# Editing a minibinder against a PIN family toxin

The target is the putative toxin-antitoxin system toxin component, PIN family, from Gordonibacter sp. 28C.

Target sequence: MRMRWNGRAKRARRKSSKTLTTRWKPCVLRNGRGQSMHAVIDTNVVISGVISPRSTAAFIVGLVATGDIVVCYNESIIAEYRNVARYPKLARYRIDIDAFERFLEGLADNGEYVSPPFLRVDMPDEDDRRFYEISCDTGCPIITRNHKDFPNDAFLVDPSFFARTMHATSDGLARLEP

Starting binder sequence: MSFRERQREYAREIAQSVLEEYEESGRDDGDPPLTREEVLASLRALFRSFNGEFTEEDLWIIEEIIDEFFRRRR

All structures and binding effects described here are computed, not measured.

## Binder helix 1 and the loop that follows

Problem: With the starting binder as the baseline, what does S25W do?

Solution: S25W is predicted to impair binding. Binder S25, at the end of helix 1, only grazes target R164, while tryptophan rests against target R23 and R164. The binder shifts, and its R27 loses a hydrogen bond to the backbone of target R145. Accommodating the large ring may cost more than its contacts return.

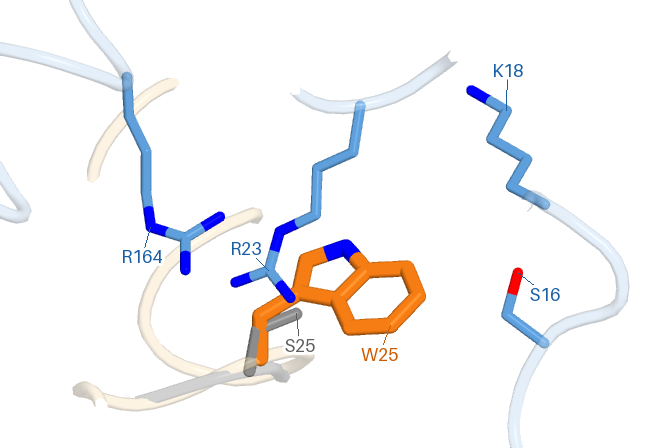
S25W near target R23 and R164, with the old side chain gray, the new one orange and target residues blue. The close-ups each come from a single predicted structure, whose polar contacts are dashed; a bond that most other predictions lack is treated as absent in the text.

Problem: How does the loop edit D28A fare?

Solution: The D28A mutant ranks lower. Binder D28 sits against target S55 and T56 and hydrogen-bonds to the backbone and side chain of T56. Alanine still touches T56 but cannot make those bonds, and the pose shifts, suggesting that aspartate holds the loop in place.

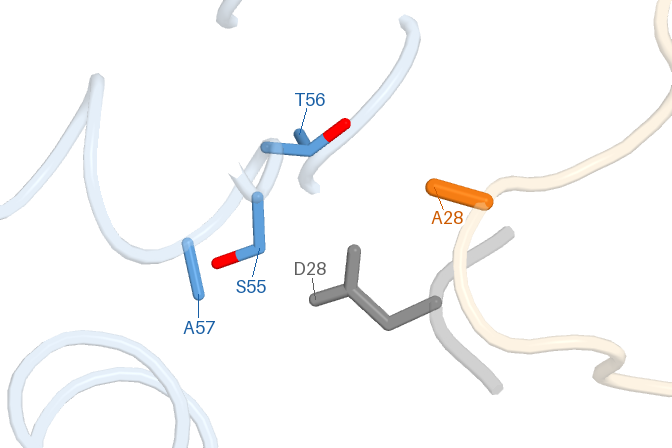
D28A beside target S55, T56 and A57.

Problem: What happens with V18E + D28N + N51W?

Solution: This set is predicted to diminish binding sharply, and the binder has no reliable placement. In the baseline, binder V18 nestles against target F161, R164 and T165, while binder N51 has no lasting contact. A charge in that largely nonpolar patch is a plausible cause, but D28N also neutralizes the side chain bonded to target T56.

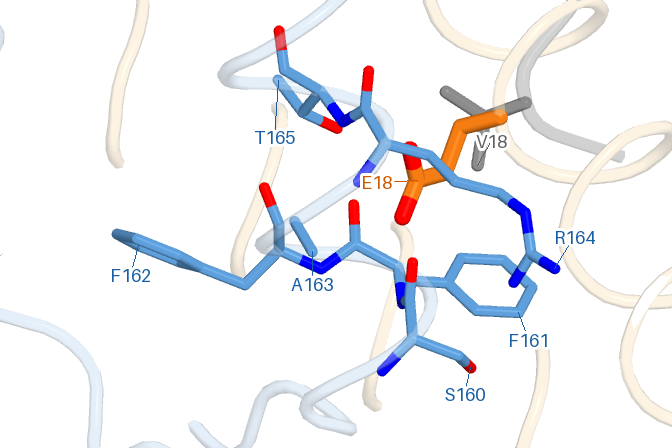
V18E overlaid on the baseline pose, near target F161, R164 and T165.

Problem: Where does R6V + D28F + E38D rank?

Solution: It ranks far lower, with no trustworthy pose. Phenylalanine cannot reproduce the hydrogen bonds from binder D28 to target T56, so the result fits with D28A. However, E38D also shortens a side chain lying against target H147, and R6V replaces one that brushes target L176.

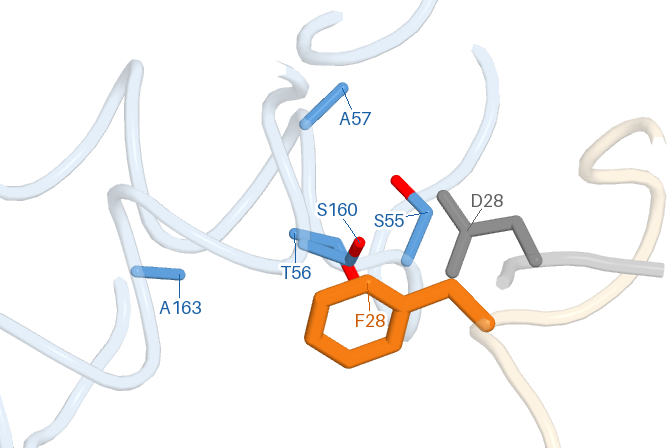
D28F overlaid on the baseline pose, near target S55, T56 and A57.

## The surface around target F161 and T165

Problem: What is the effect of Y10F + L34D + F50W?

Solution: The combination is computed to be strongly unfavorable, and its docking is uncertain. Y10F removes the hydroxyl from a residue that hydrogen-bonds to the backbone of target G172 and L173. F50W adds bulk by target T165. L34D puts an acid where leucine covers target D158 and F161, which could both repel the aspartate and expose the ring.

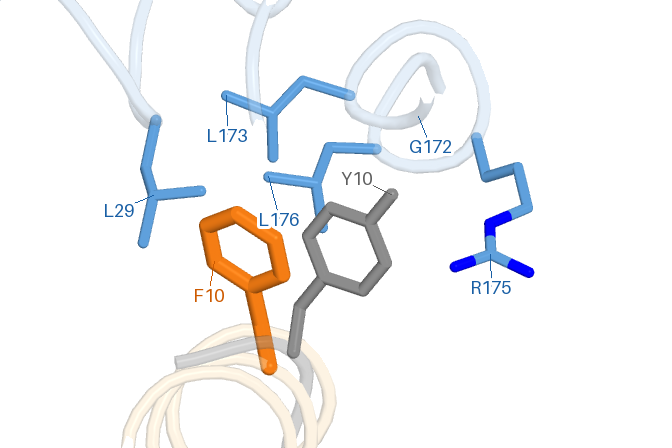
Y10F overlaid on the baseline pose, near target G172, L173 and L176.

Problem: How does the binder respond to R27M + L34F + F50Y?

Solution: These edits are predicted to impair binding severely, leaving no dependable pose. Methionine cannot keep the salt bridge between binder R27 and target D158. The other edits enlarge side chains that already meet target F161 and T165, so crowding may also contribute.

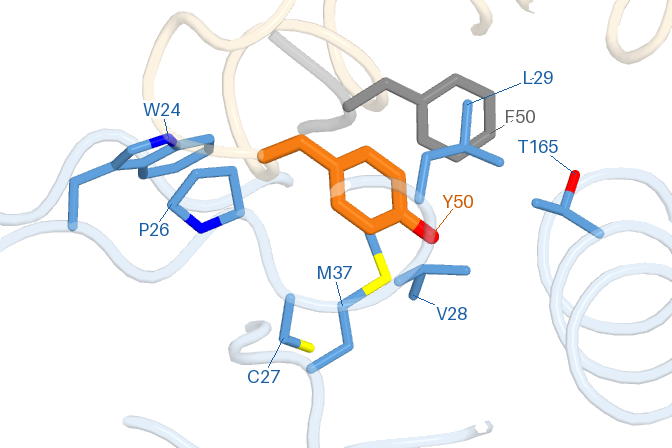
F50Y overlaid on the baseline pose, near target V28, L29 and T165.

Problem: What comes of E21D + A41S + L43A?

Solution: The mutant ranks far lower and cannot be placed with confidence. E21D shortens the acid paired with target R164, L43A trims a leucine touching target F161, and A41S adds a hydroxyl near target H147 and L156. Lost reach and thinner hydrophobic packing are both reasonable suspects.

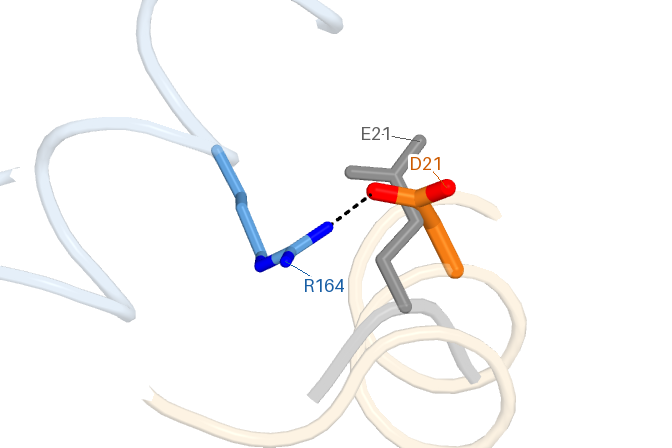
E21D beside target R164.

Problem: What does R44Y + L46E + G52V do?

Solution: It is predicted to diminish binding, and the binder docks differently. Binder L46 originally lies against target V157, F161 and T165; the glutamate instead forms a salt bridge with target R92 and a hydrogen bond with target Y93. Binder V52 meets target I51 and Y93, while R44Y gives up a bond to the backbone of target A154. The original hydrophobic site probably suits a charge poorly.

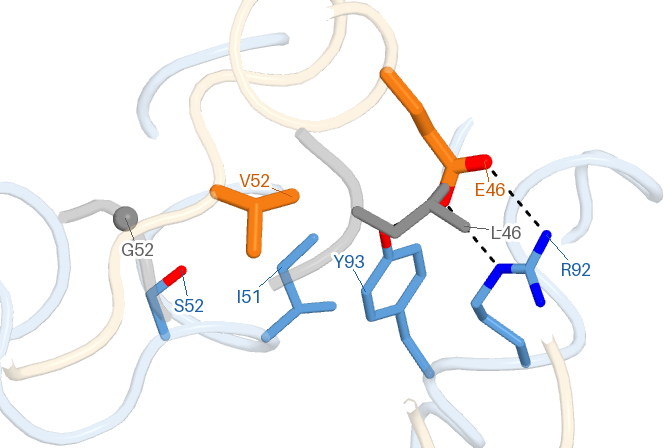
L46E + G52V near target I51, R92 and Y93, with the old binder overlaid on the new pose.

Problem: How does E13R + F50M + G52A compare with the baseline?

Solution: It ranks about the same and is not carried forward. E13R loses a salt bridge to target R175, and G52A loses a faint touch on target W24. Binder F50 leans on target T165, whereas methionine only skims target L29, T165 and T169. The contacts do not explain why these losses cost so little.

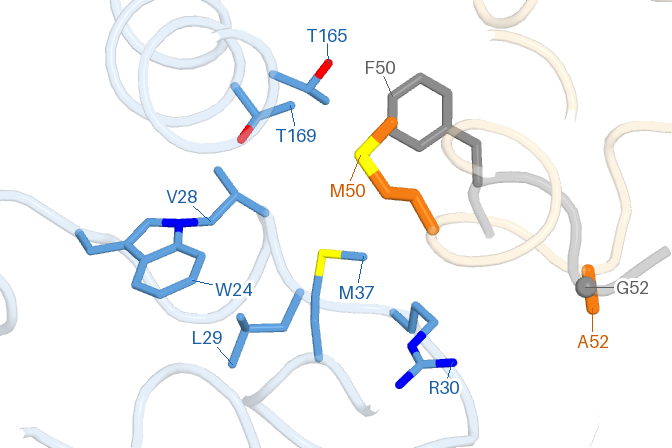
F50M + G52A near target W24, L29, T165 and T169.

Problem: And what about E13L + R44D + L46T?

Solution: This set is computed to be highly unfavorable, with no convincing pose. The previous mutant tolerates losing the salt bridge to target R175, so suspicion falls more on the other edits. R44D reverses the charge of a residue bonded to the backbone of target A154, and L46T offers target V157 and F161 a smaller, more polar neighbor.

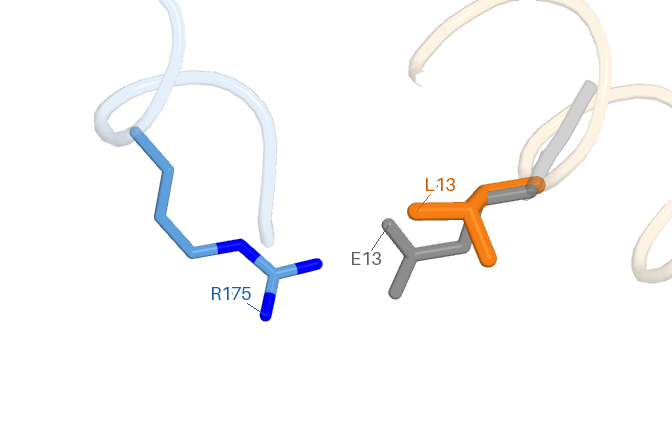
E13L overlaid on the baseline pose, near target R175.

Problem: What does V39I do in binder helix 2?

Solution: V39I is predicted to improve binding and becomes the baseline. Both valine and isoleucine contact target F161, but the extra carbon probably fills the space beside the ring more snugly while keeping the branched shape. Binder R44 also gains contact with target F155.

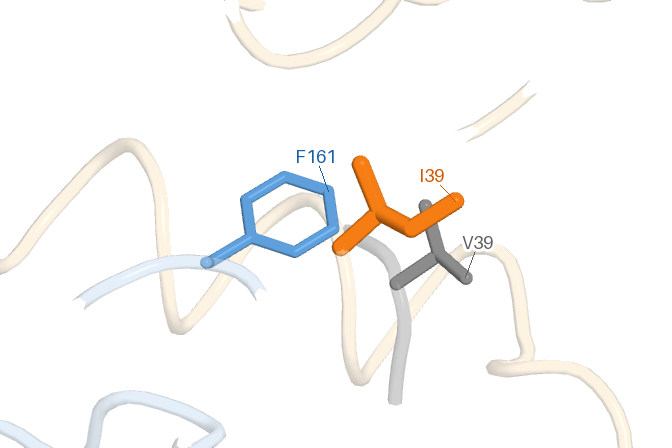
V39I beside target F161.

Problem: On this baseline, how does Y10L + L19E + E21K fare?

Solution: It ranks far lower, and no reliable complex emerges. Binder Y10, L19 and E21 rest against target L176, F161 and R164, respectively. L19E brings a charge to the aromatic ring, and E21K places a positive charge near arginine. Either could be costly, as could losing the tyrosine ring.

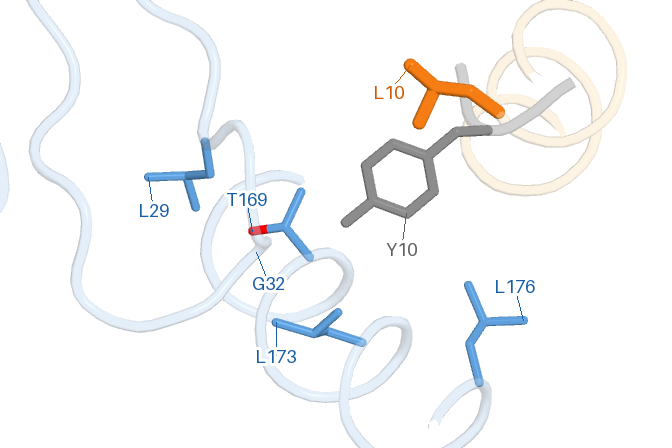
Y10L overlaid on the baseline pose, near target T169, L173 and L176.

Problem: What follows from the loop edits D28F + P32L + E53Q?

Solution: Together they are predicted to impair binding greatly, leaving the pose unresolved. Binder P32 and E53 have no stable target contact, so the loss of the bonds from D28 to target T56 is again a likely factor. Replacing proline may also loosen the loop.

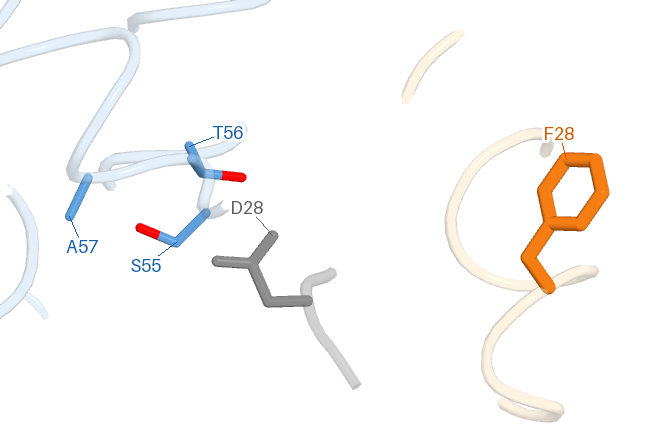
D28F superimposed on the baseline pose, beside target S55, T56 and A57.

## Binder helix 2 and the target's loops

Problem: What happens with R48H + S49A + E64R?

Solution: The trio is computed to be favorable and joins V39I in the baseline. Binder R48 lies against target W24 and F155; histidine keeps F155 and hydrogen-bonds to the backbone of target G139. S49A sheds glancing contacts around target C27, and binder position 64 has no steady contact before or after. The pose shifts, and binder R44 bonds to the backbone of target D153. The compact histidine may fit these loops better, though it is never tested alone.

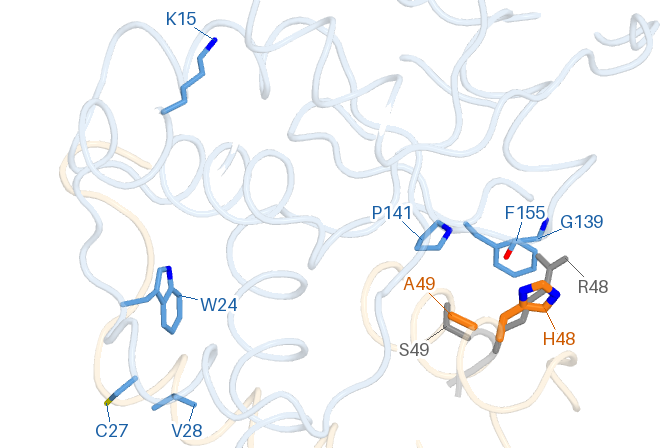
R48H + S49A near target W24, C27, G139 and F155.

Problem: What is the effect of Q7R + A41L + N51V?

Solution: This mutant is predicted to boost binding, and all three edits are kept. Binder A41 hardly reaches target H147, whereas leucine settles against it. Binder R7 now brushes target P26 and V28, and binder V51 grazes target W24.

Elsewhere, binder A49 gains a backbone-to-backbone hydrogen bond with target C27, binder E13 regains its salt bridge to target R175, and binder R44 trades the backbone of target D153 for that of N152. The benefit may be spread across these adjustments.

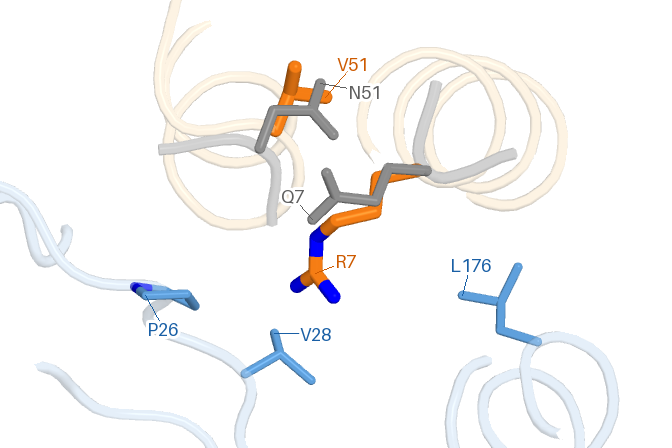
Q7R + N51V near target P26, V28 and L176.

Problem: How does S42A compare with this baseline?

Solution: S42A ranks far lower, with no credible pose. Binder S42 tucks against target V157 and F161, pairs its backbone with that of target L156, and hydrogen-bonds to the backbone of target D158. Alanine lacks only the hydroxyl, which suggests that this small polar group helps fix helix 2 against the target loop.

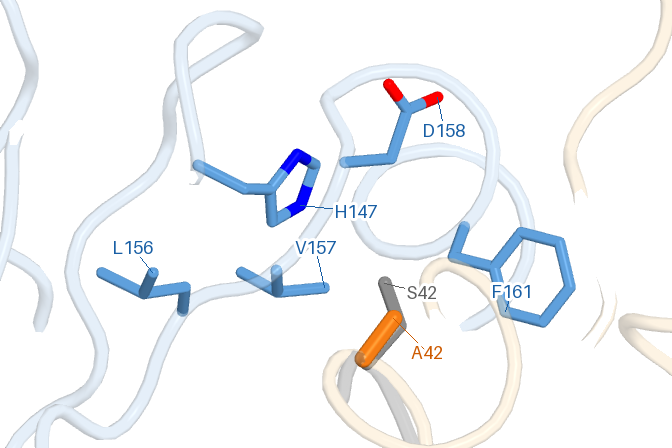
S42A overlaid on the baseline pose, near target L156, V157, D158 and F161.

## The target's C-terminal helical stretch

Problem: Where does S17R + E21L + D29Y rank?

Solution: It ranks roughly level, so the baseline stays. The original residues touch the target lightly at most. Now binder R17 meets target L176, binder L21 meets target A168, and binder Y29 lies across target R54, S55, T56 and F59. As the pose shifts, binder Y10 trades target T169 and G172 for E177 and P178, and the salt bridge to target R175 breaks. Gains and losses appear to cancel.

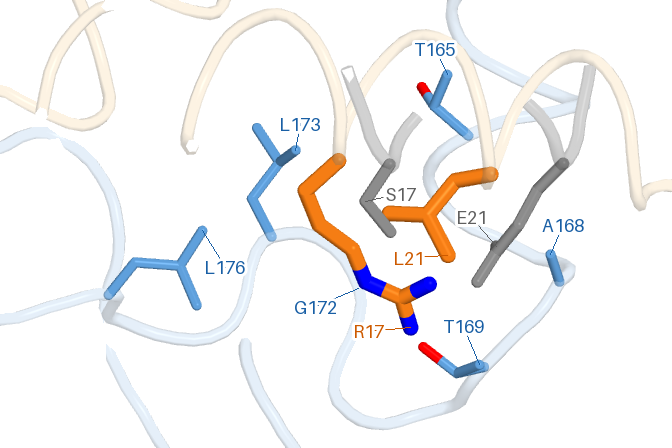
S17R + E21L near target A168 and L176, with the old binder overlaid on the new pose.

Problem: What does V18A + R44K + F50L do?

Solution: It is predicted to diminish binding substantially. V18A keeps target F161 and R164 but loses T165. R44K keeps target F155 but loses the bonds to the backbone of N152 and A154. F50L withdraws from target T165 and T169 and only skims V28. Binder Y22, S25 and G26 also lose contacts with target R164, and new bonds from binder Y10 and E21 to target T169 and H167 do not compensate. Each edit preserves charge or hydrophobicity, so size and shape seem to matter too.

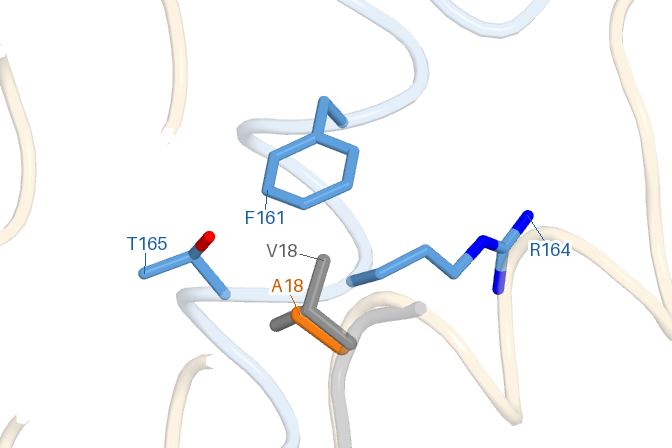
V18A near target F161, R164 and T165, with the old binder overlaid on the new pose.

## The whole interface

The best design carries Q7R + V39I + A41L + R48H + S49A + N51V + E64R. It ranks far higher than the start, and its interface is predicted with confidence.

Final binder sequence: MSFRERRREYAREIAQSVLEEYEESGRDDGDPPLTREEILLSLRALFHAFVGEFTEEDLWIIERIIDEFFRRRR

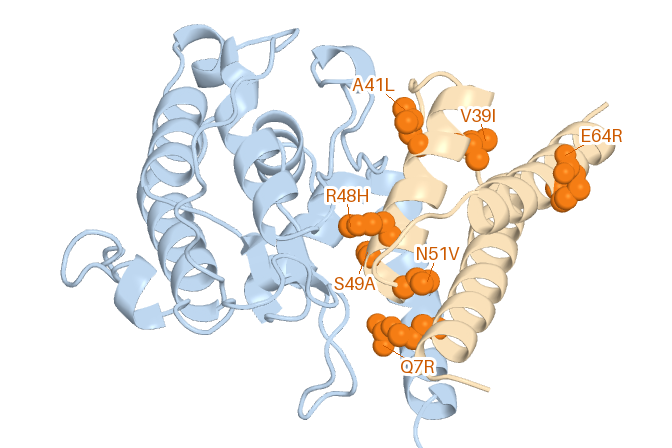
The final complex, with the target pale blue, the binder pale orange and side chains that differ from the start as orange spheres.

The predictions favor a close hydrophobic fit around target F161 and T165, supplied by binder V18, L19, Y22, L34, I39, L43, L46 and F50. Isoleucine at position 39 is the only gain traced to a single edit. Every mutant that puts an acid into this cluster ranks lower, although each carries other edits too.

They also favor short polar side chains that bond to the target backbone: binder S42 at target D158, and binder D28 at target T56. Alanine at either position is enough to impair predicted binding. Evidence from combined edits further supports arginine at binder position 44, histidine at 48 and leucine at 41, facing target A154, G139 and H147, respectively.

The salt bridge to target R175 looks more negotiable, and added contacts do not guarantee a higher rank when the pose moves. The predicted preference is to refine the existing fit while avoiding new charges near target F161, wholesale trimming of the hydrophobic cluster, and loss of the polar anchors at binder positions 28 and 42.